# Mutations in a minibinder designed against Hpt

The target was Hpt from Saccharophagus degradans.

Target sequence: MSENQLDPEMIVSLKDILGDNFNSLIGQFEEDGQRRVDALGPAVRERDYDTINKQAHGLKGSARNLGANLLAEHCDVLEVAGKAQQDANLEQTLAAIQQAFAAAVAELESHRT

Starting binder sequence: MKLSEEERKSLKKWLKIAKQMAKNLEEAIEELEEVEESDEEKIADVIRRISIALLILENISQLVKKMYLDNLINQ

Computed backbone of the complex, before any changes:
Amino acid sequence: MSENQLDPEMIVSLKDILGDNFNSLIGQFEEDGQRRVDALGPAVRERDYDTINKQAHGLKGSARNLGANLLAEHCDVLEVAGKAQQDANLEQTLAAIQQAFAAAVAELESHRT
Amino acid sequence: MKLSEEERKSLKKWLKIAKQMAKNLEEAIEELEEVEESDEEKIADVIRRISIALLILENISQLVKKMYLDNLINQ
Repeated sequence: MSENQLDPEMIVSLKDILGDNFNSLIGQFEEDGQRRVDALGPAVRERDYDTINKQAHGLKGSARNLGANLLAEHCDVLEVAGKAQQDANLEQTLAAIQQAFAAAVAELESHRT
Repeated sequence: MKLSEEERKSLKKWLKIAKQMAKNLEEAIEELEEVEESDEEKIADVIRRISIALLILENISQLVKKMYLDNLINQ
């Protein structure tokens, strides 16, 4: 299993493609992603499955756009659990999301100009 | 049109990303067709994903157009 939170080829390609727009895209991901991670905490604690499903879904999509594949995998697990209203491993999956998101943000910040 | 080695490498990278964005766009459109009209948050999320894919494709389009124009001028 890869330890990289980001697909390095994809990030380098996105920087080349987007030029000045790259920093804006990263900023949007970081702000939106942090908001969703913050919303997932209470939602998991309260077993608010609709919120779990919606926030995990959105974060999964954002992660895939930037090649954050491990984050997207964890988001998919939580999204599926929320859709099915399954009370299984929600806290463990959220912790994995929090760690993967923080690592992705740290790596993305290293690519900012 | 004769492309330099560097131009060919760049084009390959851009088109690989364009293919991924086209896939993302198709998936988002299919999802939008199935989402309930009253689910405003999910609709907004899908539209945002579409918008990001289109932004990336627009930038690739500008890069390809510039490459074409540069090769017409220099040939």

All structures, and all judgments of whether a mutation strengthened, weakened or preserved binding, came from computation rather than measurement.

## Isoleucine 17 to valine

In the binder's first helix, Ile17 packed against the target's Ser13 and Ile17. For the binder in complex with the target, the change to valine was predicted to enhance affinity, and this mutant became the parent sequence, the basis for further mutations. Val17 touched the target's Met10 and Ile17, while binder Glu27 gained a salt bridge to target Arg64. The smaller hydrophobic side chain may have let the helix settle more closely.

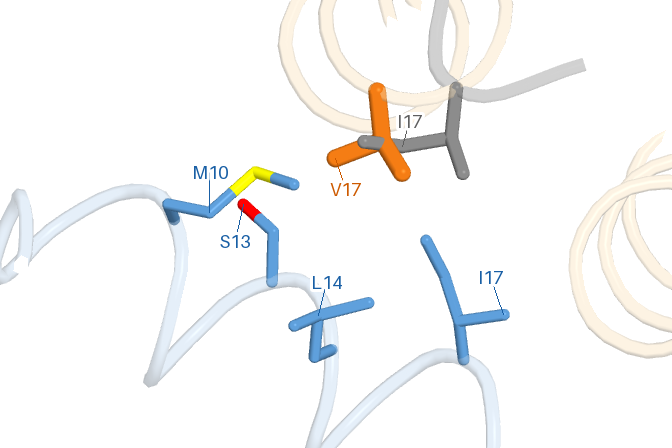
Isoleucine 17 to valine beside target Met10, Ser13, Leu14 and Ile17, with the old side chain gray, the new one orange and target residues blue. Only one of the repeated predictions is pictured each time, with dashes for its possible hydrogen bonds; the text follows the consensus of the predictions, so the two can differ.

## Glutamate 31 to serine

Glu31, also in the first helix, packed and hydrogen-bonded with target His57 but lay near the like-charged target Glu79. Compared with the parent sequence, the serine mutant showed essentially no change in predicted affinity and was not kept. Ser31 only grazed His57. Relief of repulsion, or a new salt bridge from binder Glu34 to target Lys83, may have offset the lost bond.

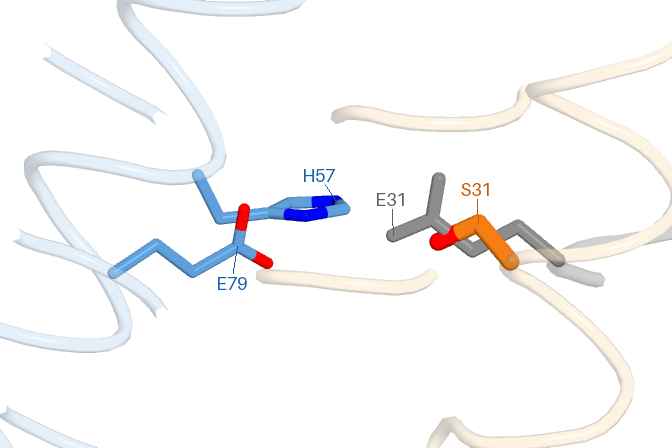
Glutamate 31 to serine, with target His57 and Glu79.

## Isoleucine 56 to tryptophan

Ile56, in the binder's second helix, rested on target Leu14. The binder carrying tryptophan here was predicted to underperform the parent sequence by a wide margin and was dropped. No reliable bound arrangement emerged, so its contacts could not be read. The large ring probably did not fit this hydrophobic site.

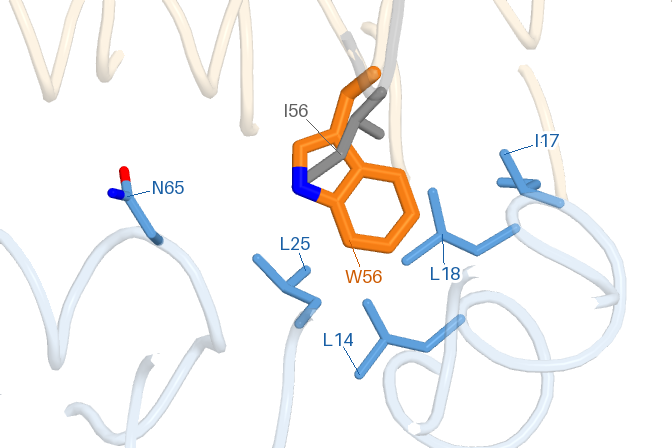
Isoleucine 56 to tryptophan, with target Leu14, Ile17, Leu18, Leu25 and Asn65.

## Isoleucine 52 to valine

One turn earlier, binder Ile52 packed against target Leu25 and Asn65. The valine mutant was expected to bind about as tightly as the parent sequence, which stayed in place. Val52 reached the same partners, suggesting that isoleucine's extra carbon contributed little.

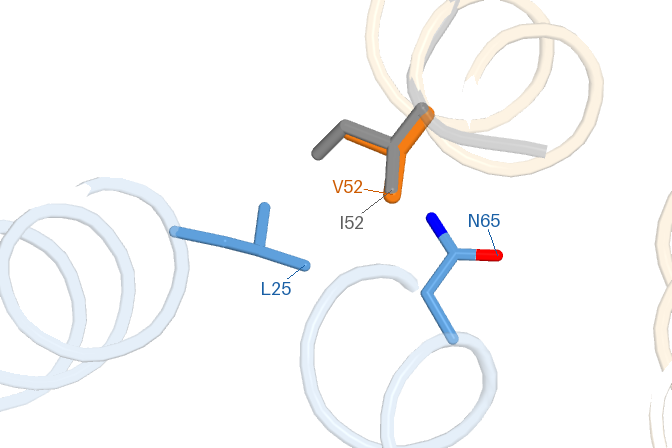
Isoleucine 52 to valine, with target Leu25 and Asn65.

## Isoleucine 60 to tryptophan

Ile60 lay against target Ile17 from the binder's second helix. Tryptophan here was modelled as an affinity-reducing change and was not adopted. Trp60 still touched Ile17, and binder Trp14 gained packing against target Asp16. The added bulk found no new partner, but the contacts did not explain the loss.

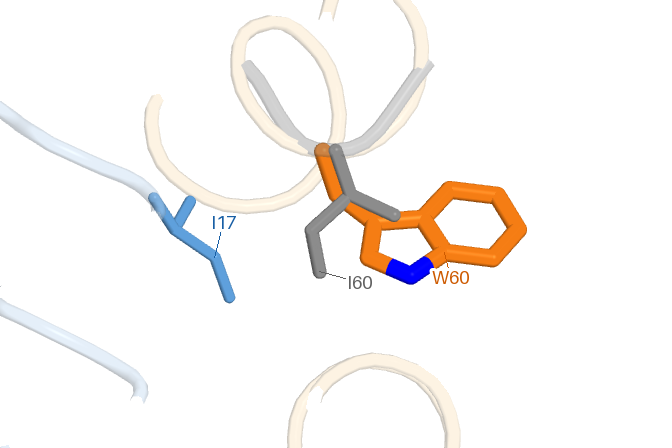
Isoleucine 60 to tryptophan, with target Ile17.

## Lysine 13 to leucine, valine 46 to threonine, arginine 48 to phenylalanine and asparagine 59 to histidine

Lys13, in the binder's first helix, grazed target Ser13. In its second helix, Val46 brushed target His57, Arg48 sat near the like-charged target Arg36, and Asn59 packed on target Ile17. Relative to the parent sequence, this mutant showed a predicted loss of affinity and was set aside.

Leu13 packed against target Glu9, and His59 against target Ile17 and Leu18. Thr46 and Phe48 made only glancing contact, with target His57 and Gln28 respectively, and binder Lys42 lost its packing on target Lys54. Hydrophobic groups beside polar residues may have been poor matches, but no single mutation could be blamed.

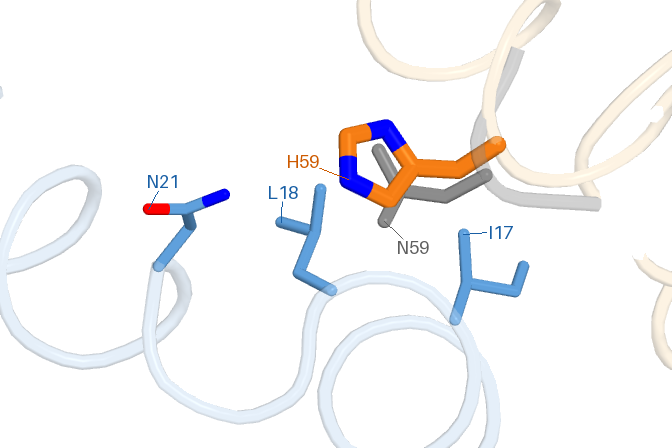
Asparagine 59 to histidine, with target Ile17, Leu18 and Asn21.

## Glutamate 31 to proline

Binder Glu31 still held its hydrogen bond to target His57, close to target Glu79. The proline mutant was predicted to underperform the parent sequence and was discarded. Pro31 made no lasting contact. Binder Glu41 lost its hydrogen bond to target Gln55, and binder Lys42 its contacts with target Asn53 and His57. Since serine had been tolerated, the likely cause was proline distorting the helix, as it lacks a backbone amide hydrogen.

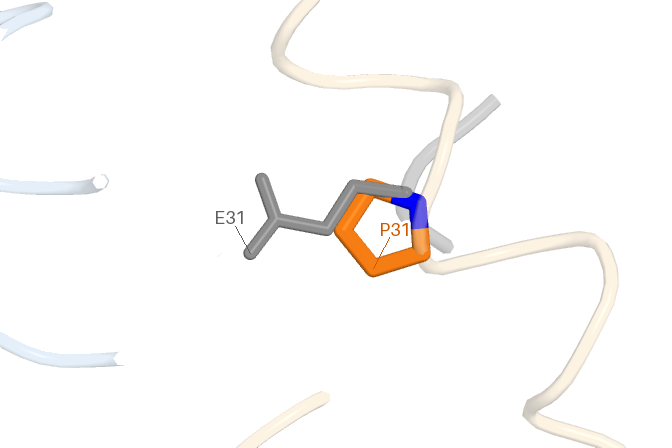
Glutamate 31 to proline, with the old binder laid onto the new pose and no target residue near enough to draw.

## Glutamate 41 to glutamine

Glu41, early in the binder's second helix, hydrogen-bonded to target Gln55. The glutamine mutant was computed to bind about as tightly as the parent sequence and was not retained. Gln41 only skimmed target Arg36, Lys54 and Gln55, so neither the charge nor the bond appeared essential.

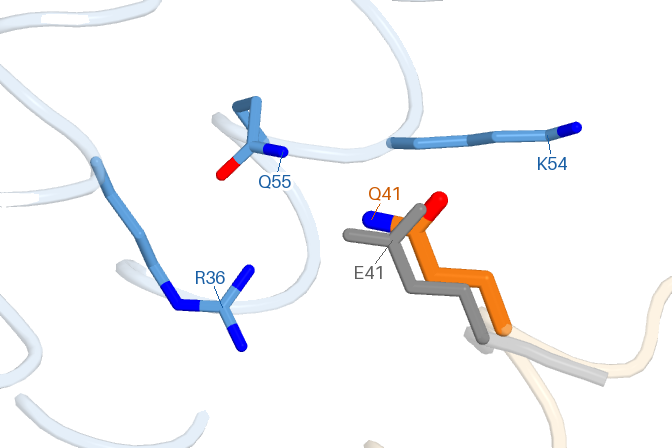
Glutamate 41 to glutamine, with target Arg36, Lys54 and Gln55.

## Lysine 13 to glycine, methionine 21 to glutamate, glutamate 27 to tryptophan and arginine 49 to threonine

In the binder's first helix, Lys13 grazed target Ser13, Met21 packed on target Asn65, and Glu27 formed a salt bridge with target Arg64. In the second, Arg49 lay on target Gly61 and made a backbone hydrogen bond to Asn65, but sat near the positive Arg64. Together, the mutations were predicted to enhance affinity, and this mutant became the parent sequence.

Gly13 remained peripheral, Glu21 added a hydrogen bond to Asn65, Trp27 packed against Arg64, and Thr49 kept the backbone bond. Binder Gln20 gained packing on target Met10 and Gly67, although binder Asp39 lost its salt bridge to target Lys54. A polar partner for asparagine, an aromatic ring beside arginine and less charge repulsion could each have helped, but their shares could not be separated.

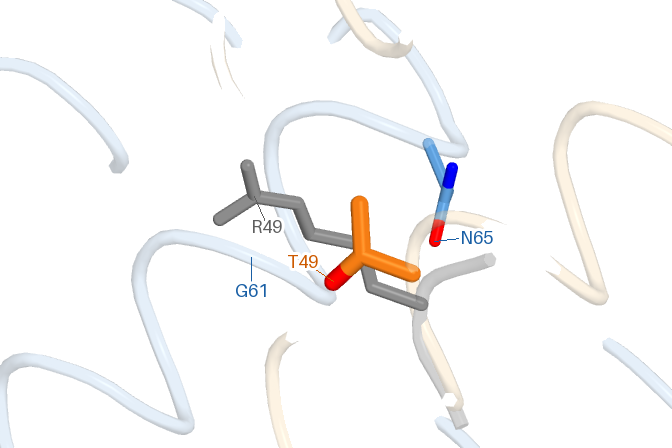
Arginine 49 to threonine, with target Gly61 and Asn65.

## Glutamate 31 to glutamine

Binder Glu31 now had a salt bridge to target Lys60 as well as its hydrogen bond to target His57. Against the new parent sequence, glutamine gave no appreciable change in predicted affinity and was not kept. Gln31 preserved the hydrogen bond, while binder Trp27 gained packing on target Lys60 and Gly61. As with serine, the negative charge seemed dispensable.

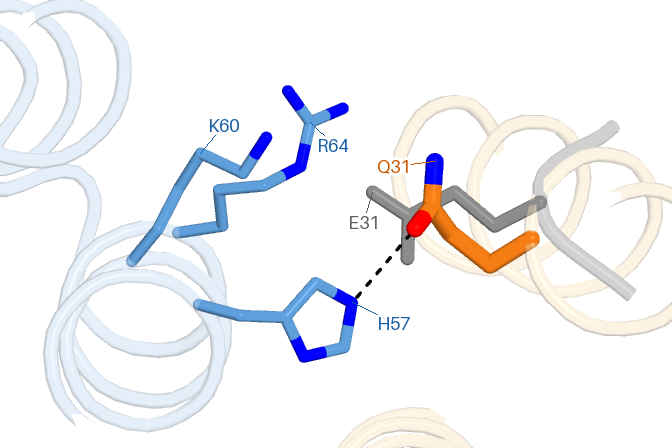
Glutamate 31 to glutamine, with target His57, Lys60 and Arg64.

## Asparagine 24 to aspartate, aspartate 39 to glutamine, lysine 42 to threonine and leucine 63 to phenylalanine

Asn24, in the binder's first helix, packed on target Arg64 and hydrogen-bonded to its backbone. Asp39, in the connecting loop, brushed target Lys54. In the second helix, Lys42 hydrogen-bonded to target Asn53, packed on His57 and formed a salt bridge with Glu79, while Leu63 touched target Ile17. This mutant was predicted to fall far short of the parent sequence in binding and was dropped.

Asp24 lost hold of Arg64, Gln39 and Thr42 only grazed Lys54, and Phe63 packed on target Asp16 and Ile17. Losing the lysine's network was a plausible cause, as was placing a charge at position 24, but neither was tested alone.

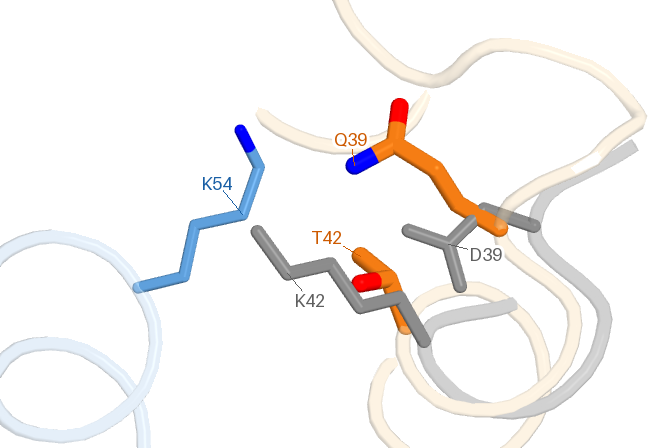
Lysine 42 to threonine and aspartate 39 to glutamine near target Lys54, with the old binder laid onto the new pose.

## Aspartate 45 to alanine

In the binder's second helix, Asp45 formed a salt bridge with target Arg36 and packed on target Gly58. The alanine mutant was expected to bind about as tightly as the parent sequence, which was retained. Ala45 made only faint contact with target His57 and Gly58. The salt bridge may have been worth little because charged groups give up favorable interactions with water when they pair.

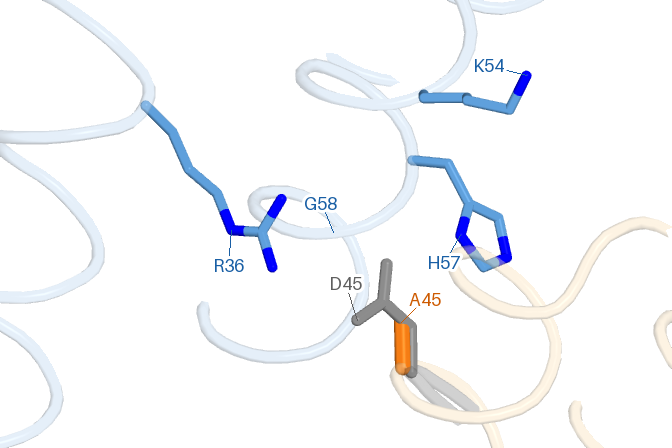
Aspartate 45 to alanine, with target Arg36, Lys54, His57 and Gly58.

## Aspartate 45 to serine

The same binder aspartate, paired with target Arg36 and resting on Gly58, was next changed to serine. This was modelled as affinity-neutral and was not carried forward. Ser45 hydrogen-bonded to Arg36, but since alanine had fared similarly, a polar link here appeared optional.

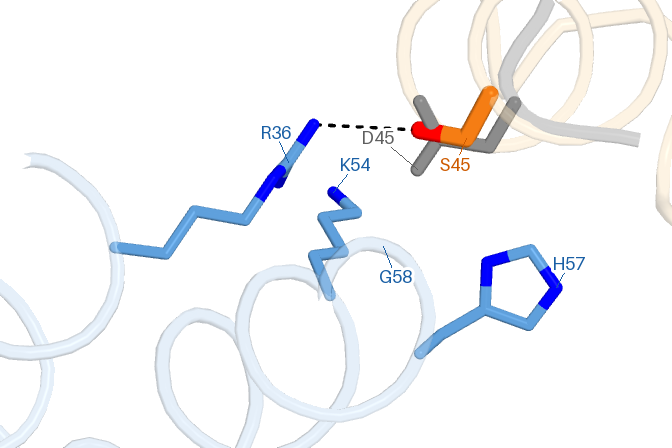
Aspartate 45 to serine, with target Arg36, Lys54, His57 and Gly58.

## Isoleucine 60 to tryptophan in the updated parent sequence

Binder Ile60 still packed against target Ile17. Compared with the current parent sequence, the tryptophan mutant showed no real change in predicted affinity and was not adopted. Trp60 kept that contact. Binder Gly13, Trp14 and Val17 gained contacts with target Ser13, while binder Asn59 lost its hydrogen bond to the backbone of target Ile17. The earlier penalty apparently depended on the surrounding sequence, though tryptophan helped in neither setting.

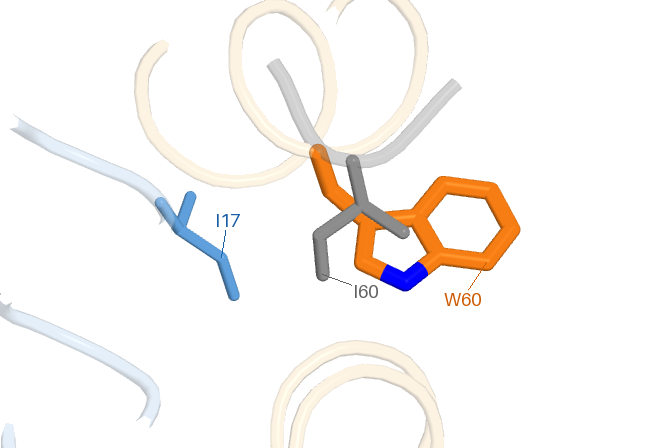
Isoleucine 60 to tryptophan in the updated parent sequence, with target Ile17.

## Glutamate 21 to arginine, glutamate 31 to glycine, lysine 42 to arginine and threonine 49 to serine

Binder Glu21 and Thr49, on different helices, both hydrogen-bonded to target Asn65. Binder Glu31 engaged target His57 and Lys60, and binder Lys42 held target Asn53, His57 and Glu79. The mutant was predicted to underperform the parent sequence severely and was discarded.

Arg21 hydrogen-bonded to the target backbone at Arg64 and Asn65, and Arg42 retained the lysine's partners. Gly31 had no stable contact, Ser49 only skimmed target Gly61 and Asn65, and binder Gln20 lost its packing on target Met10 and Gly67. Glycine may have loosened the helix, and Arg21 brought positive charge near Arg64, but the individual effects remained unresolved.

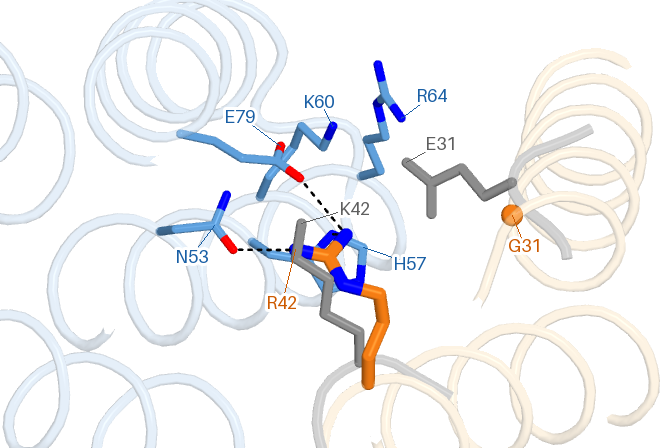
Lysine 42 to arginine and glutamate 31 to glycine, with target Asn53, His57, Lys60, Arg64 and Glu79.

## Asparagine 24 to valine

In the binder's first helix, Asn24 packed against target Arg64 and hydrogen-bonded to its backbone. The valine mutant was predicted to bind more tightly than the parent sequence and replaced it. Val24 kept the packing without the bond, and binder Val17 gained contact with target Ser13. A compact hydrophobic group probably suited the aliphatic stem of arginine better than an amide did.

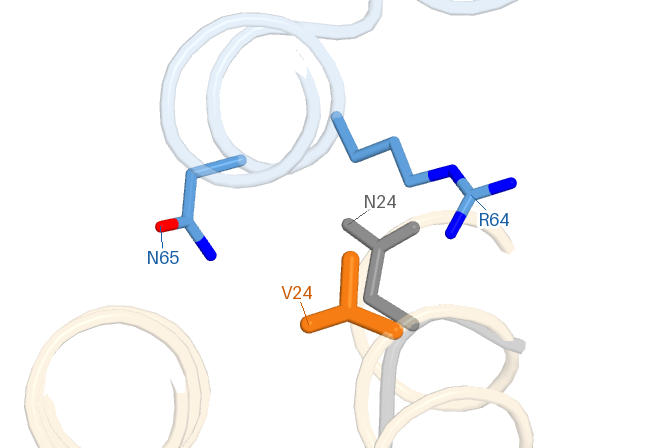
Asparagine 24 to valine, with target Arg64 and Asn65.

## The resulting binder

The best design overall carried Gly13, Val17, Glu21, Val24, Trp27 and Thr49. Its interface was modelled with confidence, and its predicted binding was far better than that of the starting design.

Final binder sequence: MKLSEEERKSLKGWLKVAKQEAKVLEWAIEELEEVEESDEEKIADVIRTISIALLILENISQLVKKMYLDNLINQ

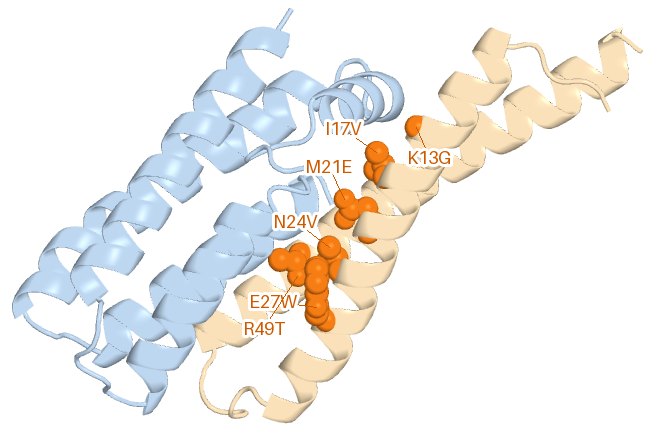
The whole final complex, with the target pale blue, the binder pale orange and the side chains that differ from the start as orange spheres.

## What the predictions favored against Hpt

The predictions favored moderately sized hydrophobic side chains against the target's Met10, Leu14, Ile17 and Leu25. On the binder, that meant valine at 17, isoleucine or valine at 52, and isoleucine at 56 and 60, with Trp14 and Leu63 also covering target Ile17.

Around target Arg64 and Asn65, they favored packing on the arginine and hydrogen bonding to the asparagine. Binder Val24 was supported by a single mutation, whereas Glu21, Trp27 and Thr49 were supported only as part of a group. A long, positive side chain at binder position 42 linked target Asn53, His57 and Glu79, although its contribution was never isolated. Negative charge at binder positions 31, 41 and 45 appeared individually dispensable.

The clearest things to avoid were tryptophan at binder position 56 and proline at 31, while tryptophan at 60 offered no predicted benefit. Aspartate at 24, threonine at 42, arginine at 21 and glycine at 31 warranted caution, though each appeared only alongside other mutations.